Interviewer: Pro101 stands out on this target, a rigid, greasy residue in a surface loop, right after the positively charged Lys100. The protein is a response regulatory domain-containing protein from Pseudovibrio, and the binder is a 64-residue helical minibinder. Here are the two chains.

Target: MIYVIEDDPSVRDAICCLFEELGLRTKTYIDGESFLEGVSPKQSDIVFVDLALPGMNGIDLIRRLSAVTYPPQIVAMTGLPRRDLDQIFPAGNKPCIVRKPLEEKSLLQFVPA

Starting binder: MSRSERLMALYRGSVKYALESPDSEVLERQLDFLRRRIAKESDPEFRAELEEMYAEVARRLASQ

Predicted starting complex, target first:
């Protein structure tokens, strides 16, 4: 399963449709709270998280998802400058990162063919 | 909605976040992407949409 946590409805729809066109089952959530209430992701799952979420911020969501024995693959989507990312995610606990601008090939590099 | 229309929505979402950034590196990264994407776009309506995004980001960068 692919999960996408993104609050912008146009961006969320665009990403969802991109993956579904490739036959990849996708579910979307508008915030971290609704995701955590509805989902316990499995190790085989992939979770795309926008860092700039309302409510629970995406950094805290990623930390919670990573704190289990068999976490899913986590991909952070972010508009932050490169310098800030090294401060947020120190070596040894860094998720996969896609820097904005978001484009098709950047998102597709993390999903199976 | 076509694939190209969905890609434009994706790009506009990224522009929205870039316009809110105080960091010129973020704005410059966005302009570089839009310039390259405009060079590849053959559809005049989509090219015009991309050029509007470019102008918007360029104006924001110039105002800093």
């Amino acid at each position: 399963m692919i999960y996408v946590i993104e609050d912008d409805p146009s961006v969320r729809d665009a990403i969802c449709c991109l993956f579904e066109e490739l036959g990849l089952r996708t579910k979307t959530y508008i915030d971290g709270e609704s995701f955590l209430e509805g989902v316990s992701p499995k190790q085989s799952d992939i979770v795309f998280v926008d860092l700039a979420l309302p409510g629970m911020n995406g950094i805290d969501l990623i930390r919670r998802l990573s704190a289990v024995t068999y976490p899913p693959q986590i991909v952070a989507m972010t508009g932050l400058p490169r310098r800030d990312l090294d401060q947020i995610f120190p070596a040894g606990n860094k998720p996969c990162i896609v820097r904005k601008p978001l484009e098709e090939k950047s998102l597709l590099q993390f999903v199976p063919a | 909605m076509s694939r190209s229309e969905r890609l434009m929505a994706l790009y506009r979402g990224s522009v929205k976040y870039a316009l809110e950034s105080p960091d010129s590196e973020v704005l410059e990264r966005q302009l570089d992407f839009l310039r390259r994407r405009i060079a590849k776009e053959s559809d005049p309506e989509f090219r015009a949409e991309l050029e509007e995004m470019y102008a918007e980001v360029a104006r924001r960068l110039a105002s800093q």

Designer: Around Pro101 the target offers a mixed surface: greasy Ala14, Ile15, Cys17 and Leu18, acidic Glu21, Glu103 and Glu104, and basic Arg83 and Arg99. The starting binder is the first reference, and it meets Pro101 with Ser14, Arg29, Gln30 and Phe33. Both the structures and the outcomes discussed here are computed by a prediction model; no assay has measured any of them.

Interviewer: Take the binder's Leu10, in helix 1, lying against the target's Ile15, Leu102 and Glu103. What does L10K do?

Designer: Computed binding goes down by a large margin, so the reference stays as it is. The model no longer places Lys10 with confidence, so no new contacts can be read. A likely reason is that a charged side chain suits this largely greasy patch poorly.

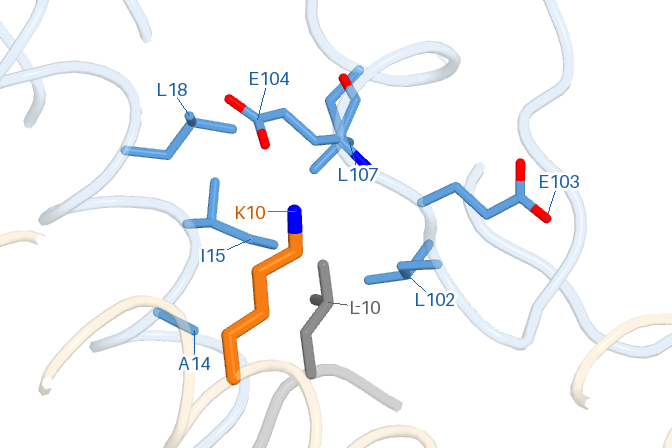
Close-up of L10K, with the old side chain in gray, the new one in orange and target residues including Ile15, Leu102 and Glu103 in blue. Throughout, dashed lines are the polar contacts of just the one model drawn; the text goes by what most predictions agree on, which may be fewer bonds.

Interviewer: On helix 2, the binder's Phe33 rests on the target's Pro101 and Glu103. What about F33I?

Designer: That mutant underperforms the reference in silico, and the edit is dropped. Ile33 still reaches Pro101 and Glu103, and the binder even gains a salt bridge from Arg36 to the target's Glu103. But its Arg3 loses a salt bridge to Glu104, and its Leu10 loses Ile15. Perhaps the smaller, non-aromatic side chain covers the proline less well.

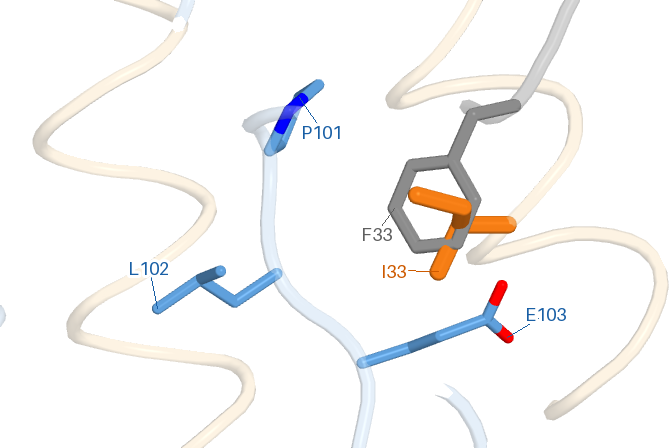
Close-up of F33I beside the target's Pro101, Leu102 and Glu103.

Interviewer: S42T is in a binder loop. Does an extra methyl group matter there?

Designer: The predicted effect is about neutral, and the reference is kept. Neither Ser42 nor Thr42 has a steady contact with the target, which fits the lack of change.

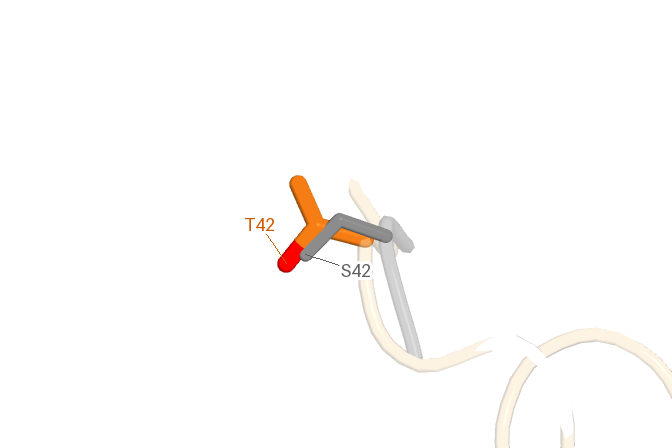
Close-up of S42T, where no target residue is close enough to be drawn.

Interviewer: Next, a double mutant: R6Y in helix 1 and V26H in helix 2. Arg6 touches the target's Ala14 and Cys17 and pairs with Glu21, while Val26 sits against Pro81.

Designer: Predicted affinity decreases, and neither edit is carried forward. Tyr6 keeps Ala14 and Cys17, adds Leu18, and has a hydrogen bond to Glu21 in place of the salt bridge. His26 trades Pro81 for Gly79 and Lys100. Losing Arg6's charge beside an acidic residue may hurt, but the pair can't show which edit is responsible.

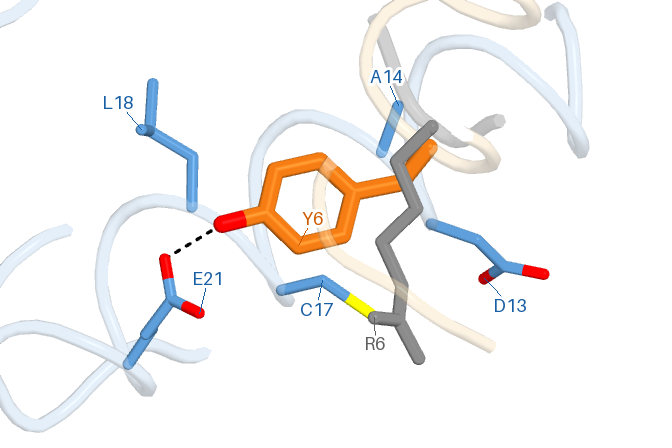
Close-up of R6Y near the target's Ala14, Cys17, Leu18 and Glu21.

Interviewer: E49M is in helix 3, where Glu49 has no steady contact with the target. What happens?

Designer: The modelled interaction gets much stronger, and E49M joins the reference. Met49 doesn't touch the target either. Elsewhere, the binder's Met1 now reaches the target's Asp13, Ala14 and Cys17, while salt bridges from Arg3 to Glu21 and from Glu25 to Arg99 disappear. The contacts don't explain how a change at position 49 brings this about.

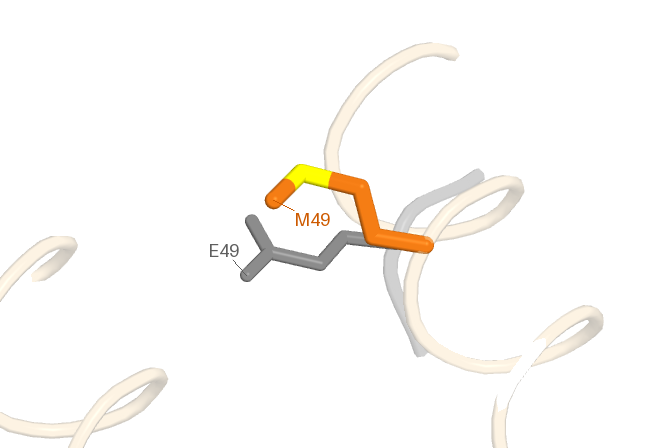
Close-up of E49M, where no target residue is close enough to be drawn.

Interviewer: With E49M in place, S24P comes at the start of helix 2. Does proline change anything?

Designer: Computed binding barely moves, and the edit isn't kept. Residue 24 has no steady target contact before or after. Proline is often tolerated in the first turn of a helix, which may be why it does no visible harm.

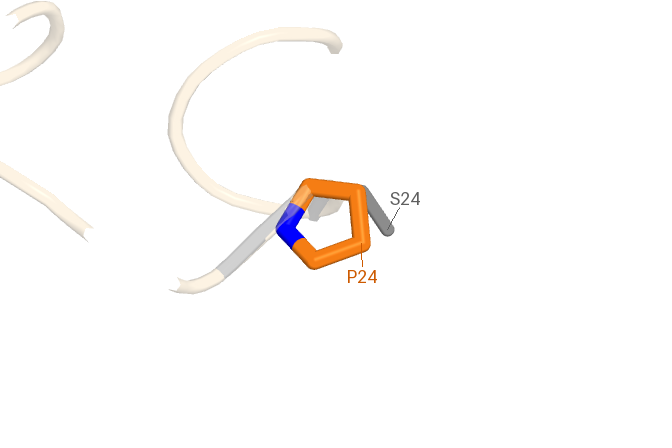
Close-up of S24P, where no target residue is close enough to be drawn.

Interviewer: Now V26E and A39G together, both in helix 2. Val26 lies on the target's Pro81, and Ala39 touches nothing steadily.

Designer: This mutant is level with the reference in silico, so both edits are left out. Glu26 keeps Pro81, adds Leu80 and forms a salt bridge with the target's Arg99. Against that, the binder's Glu25 loses its contact with Pro81. Gly39 remains clear of the target. The gain and the loss may roughly cancel.

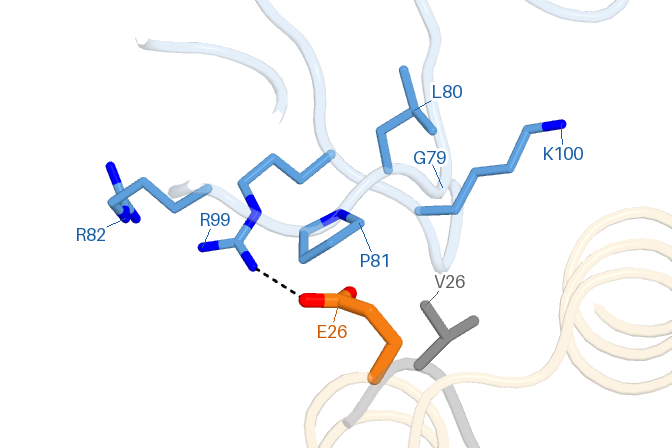
Close-up of V26E, from the double mutant with A39G, near the target's Leu80, Pro81 and Arg99.

Interviewer: And V26E by itself?

Designer: Again there is no clear predicted change, and the reference stands. Glu26 makes the same contacts with Leu80, Pro81 and Arg99, but Tyr17 loses Lys100 and Glu25 again loses Pro81. The new salt bridge is chemically sensible, yet on its own it brings no visible predicted benefit.

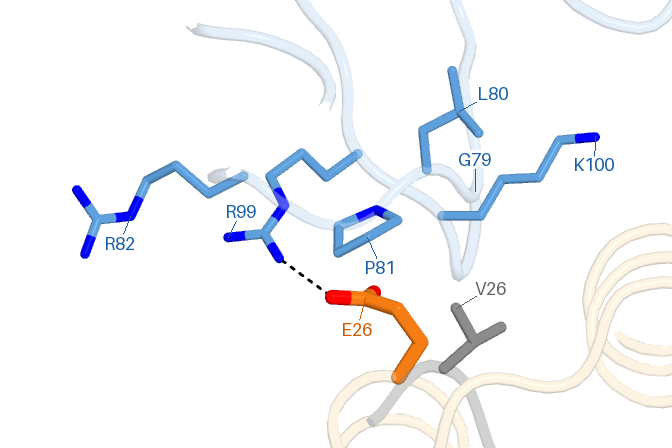
Close-up of V26E as a single edit, near the target's Leu80, Pro81 and Arg99.

Interviewer: G13V puts a larger side chain in helix 1, where the binder's Gly13 only grazes the target's Asp8 and Val11.

Designer: Predicted affinity decreases sharply, and glycine stays. Val13 does settle against Asp8, and the binder's Arg3 and Arg6 pick up salt bridges to Glu21 and Asp13. However, Met1 loses Asp13, Ala14 and Cys17. The added bulk may not fit without shifting the binder.

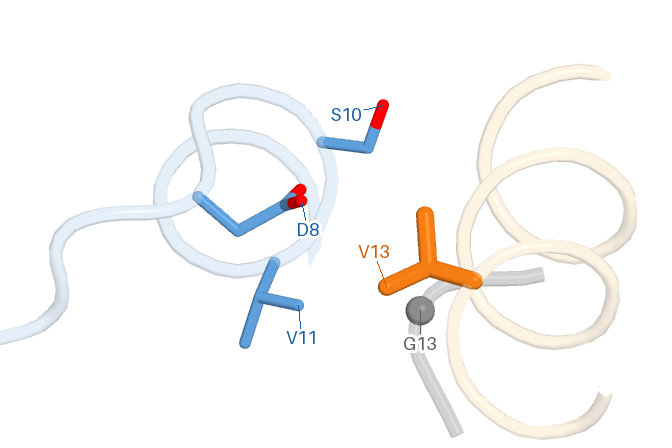
Close-up of G13V near the target's Asp8, Ser10 and Val11.

Interviewer: Back to Arg6. In the current reference it touches the target's Ala14, Cys17 and Leu18 and has salt bridges to Glu21 and Glu104. What does R6N do?

Designer: The predicted effect is strongly negative, and Arg6 is retained. Asn6 still touches Ala14 and Cys17 but loses Leu18 and both salt bridges. The binder's Arg3 picks up Glu21, yet Met1 drops all three of its contacts. A shorter, uncharged side chain probably can't replace a long, positive one between two acids.

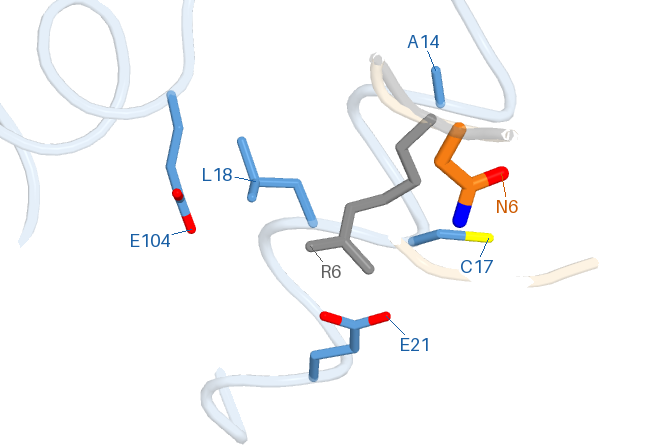
Close-up of R6N near the target's Ala14, Cys17, Leu18, Glu21 and Glu104.

Interviewer: L10W comes with R29S. Leu10 now lies against the target's Ala14, Ile15 and Leu102; Arg29, in helix 2, touches Arg99 and Pro101 and hydrogen-bonds to the backbone of Lys100.

Designer: The pair does far worse than the reference in silico, and both edits are rejected. Neither Trp10 nor Ser29 is placed with confidence, so the new contacts are unknown. Trp10 may be too large for the space leucine fills, and Ser29 is much shorter than arginine, but the blame can't be divided.

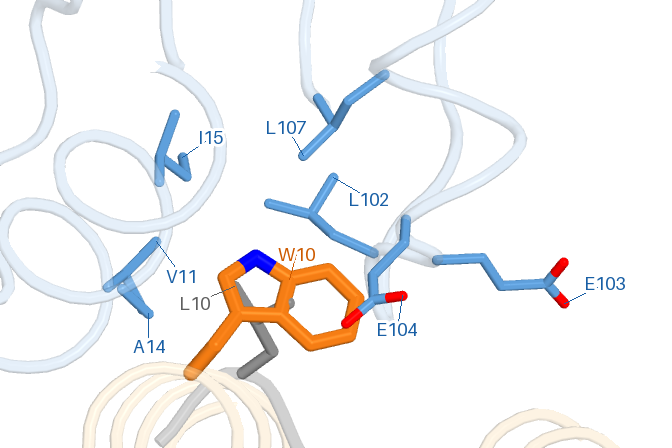
Close-up of L10W, from the double mutant with R29S, near the target's Ala14, Ile15 and Leu102.

Interviewer: Then there are two new acids, L7D in helix 1 and F33E in helix 2. Leu7 touches the target's Glu104; Phe33 covers Pro101 and Glu103.

Designer: Computed binding goes down steeply, so Leu7 and Phe33 remain. Asp7 now faces Glu104, and Glu33 keeps Pro101 but sits near Glu103. Both placements bring like charges together, a plausible cause. Met1 also loses Asp13 and Cys17, and the edits' separate effects are unknown.

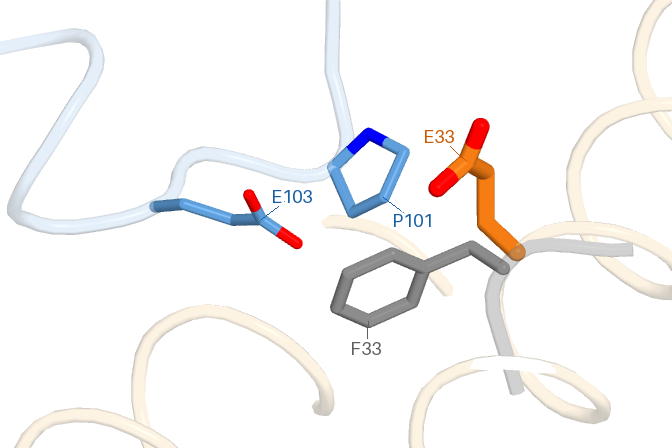
Close-up of F33E, from the double mutant with L7D, near the target's Pro101 and Glu103.

Interviewer: E25S and R29E both alter charge on helix 2. Glu25 touches the target's Pro81 and pairs with Arg83, and Arg29 has the contacts described earlier.

Designer: The modelled interaction gets much weaker, and neither edit is adopted. Ser25 only skims Pro81 and has no salt bridge. Glu29 gains one with Arg99 but loses Pro101 and the hydrogen bond to the backbone of Lys100. Apparently, an attractive charge pair at position 29 doesn't make up for the combined losses.

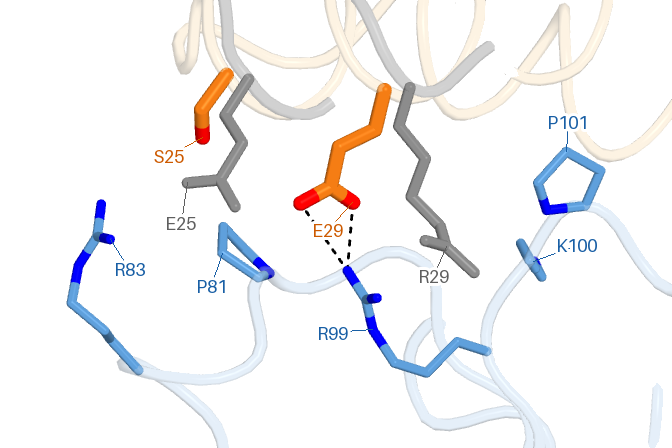
Close-up of R29E and E25S near the target's Pro81, Arg83, Arg99, Lys100 and Pro101.

Interviewer: What if only position 25 changes, with E25V?

Designer: That mutant is predicted to bind less well than the reference, so glutamate stays. Val25 has no steady target contact, so both Pro81 and the salt bridge to Arg83 are lost. Valine can't offer the negative charge that suits this basic neighbour.

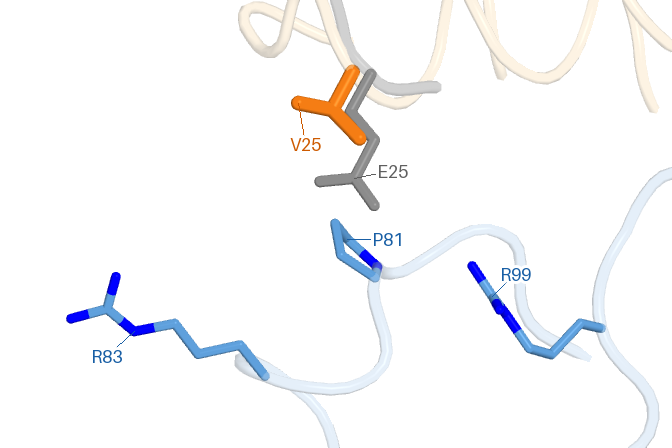
Close-up of E25V near the target's Pro81, Arg83 and Arg99.

Interviewer: V26E returns, this time with Q30M. Gln30, also in helix 2, touches the target's Pro101.

Designer: Predicted affinity increases, and both edits enter the reference alongside E49M. Glu26 again meets Leu80, Pro81 and Arg99, while Met30 stays on Pro101. Since V26E alone makes no clear difference, Q30M seems to matter, perhaps because methionine is greasier than glutamine against proline. Q30M isn't seen alone, so the benefit may need both.

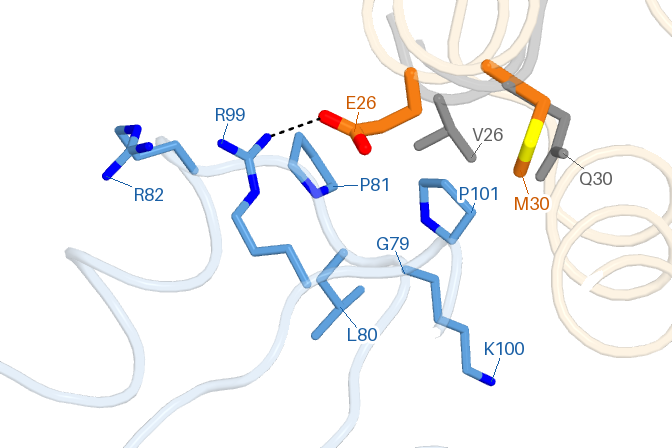
Close-up of V26E and Q30M near the target's Leu80, Pro81, Arg99 and Pro101.

Interviewer: D23N, in the loop before helix 2, is paired with R37K further along that helix. Asp23 touches the target's Pro81 and pairs with Arg83; Arg37 has no steady contact.

Designer: The predicted effect is negative, and large, so the reference keeps Asp23 and Arg37. Asn23 loses the salt bridge and nearly all contact with Pro81. Lys37 gains a salt bridge to Glu103, but Met1 loses Asp13 and Cys17. Removing the negative charge beside Arg83 is a reasonable suspect, though the edits aren't separated.

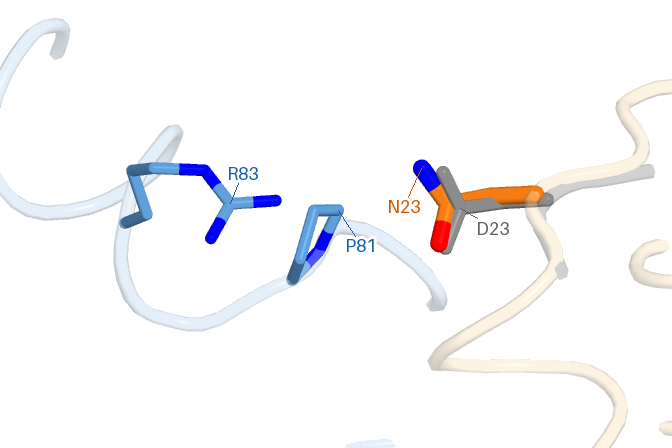
Close-up of D23N, from the double mutant with R37K, near the target's Pro81 and Arg83.

Interviewer: Y17S shortens a side chain in helix 1. Tyr17 lies against the target's Ala52 and Gly79.

Designer: Computed binding goes down, and tyrosine is kept. Ser17 loses both contacts and instead touches and hydrogen-bonds to Lys100. The binder's Asp23 also loses Pro81 and Arg83. Serine is probably too small to cover the surface that tyrosine does.

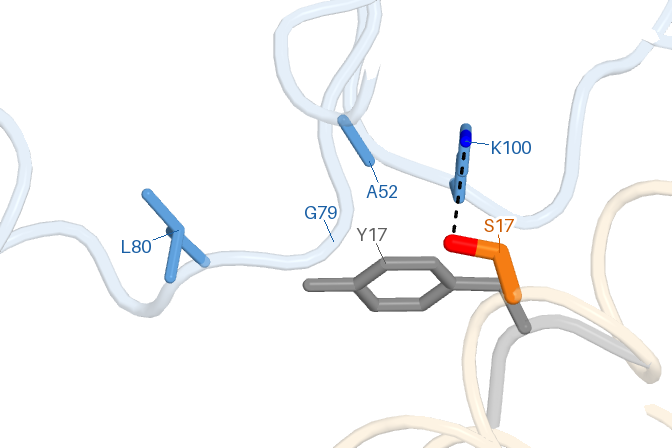
Close-up of Y17S near the target's Ala52, Gly79, Leu80 and Lys100.

Interviewer: Which design comes out best overall?

Designer: The one carrying E49M, V26E and Q30M. It outperforms the starting binder in silico by a large margin, and its predicted interface is confident.

Best design: MSRSERLMALYRGSVKYALESPDSEELERMLDFLRRRIAKESDPEFRAMLEEMYAEVARRLASQ

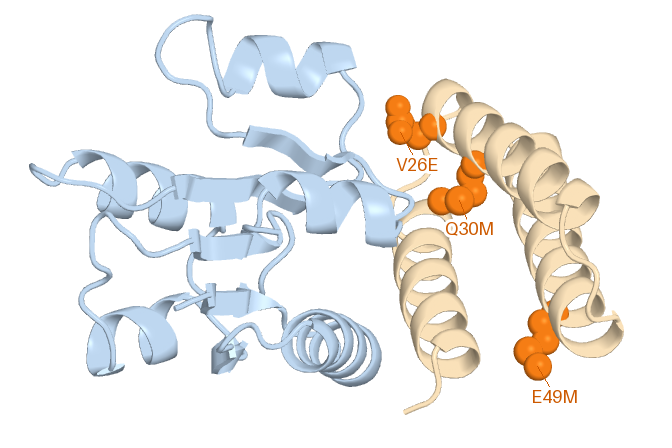
The whole complex, with the target in pale blue, the binder in pale orange and the side chains that differ from the start as orange spheres.

Interviewer: So what does this target want from a binder?

Designer: On helix 1, the predictions favor a long, positive Arg6 between the target's Glu21 and Glu104, and a greasy, leucine-sized residue at position 10 against Ala14, Ile15 and Leu102. They also favor glycine at 13 and a broad aromatic at 17. On and just before helix 2, they favor an acid at 25, near Arg83, and probably at 23 as well. Phe33 suits Pro101 better than isoleucine does, and Met30 looks helpful there alongside Glu26. Arg29 seems worth keeping, though it changes only in pairs.

Interviewer: And what should be avoided?

Designer: Avoid lysine at 10, bulk at 13 and the loss of charge at 6 or 25. New acids facing Glu103 or Glu104 look risky, though that rests on one double mutant. A new salt bridge doesn't guarantee stronger predicted binding, as V26E alone shows. And residues away from the interface still deserve attention: E49M brings a large predicted gain that its contacts can't explain.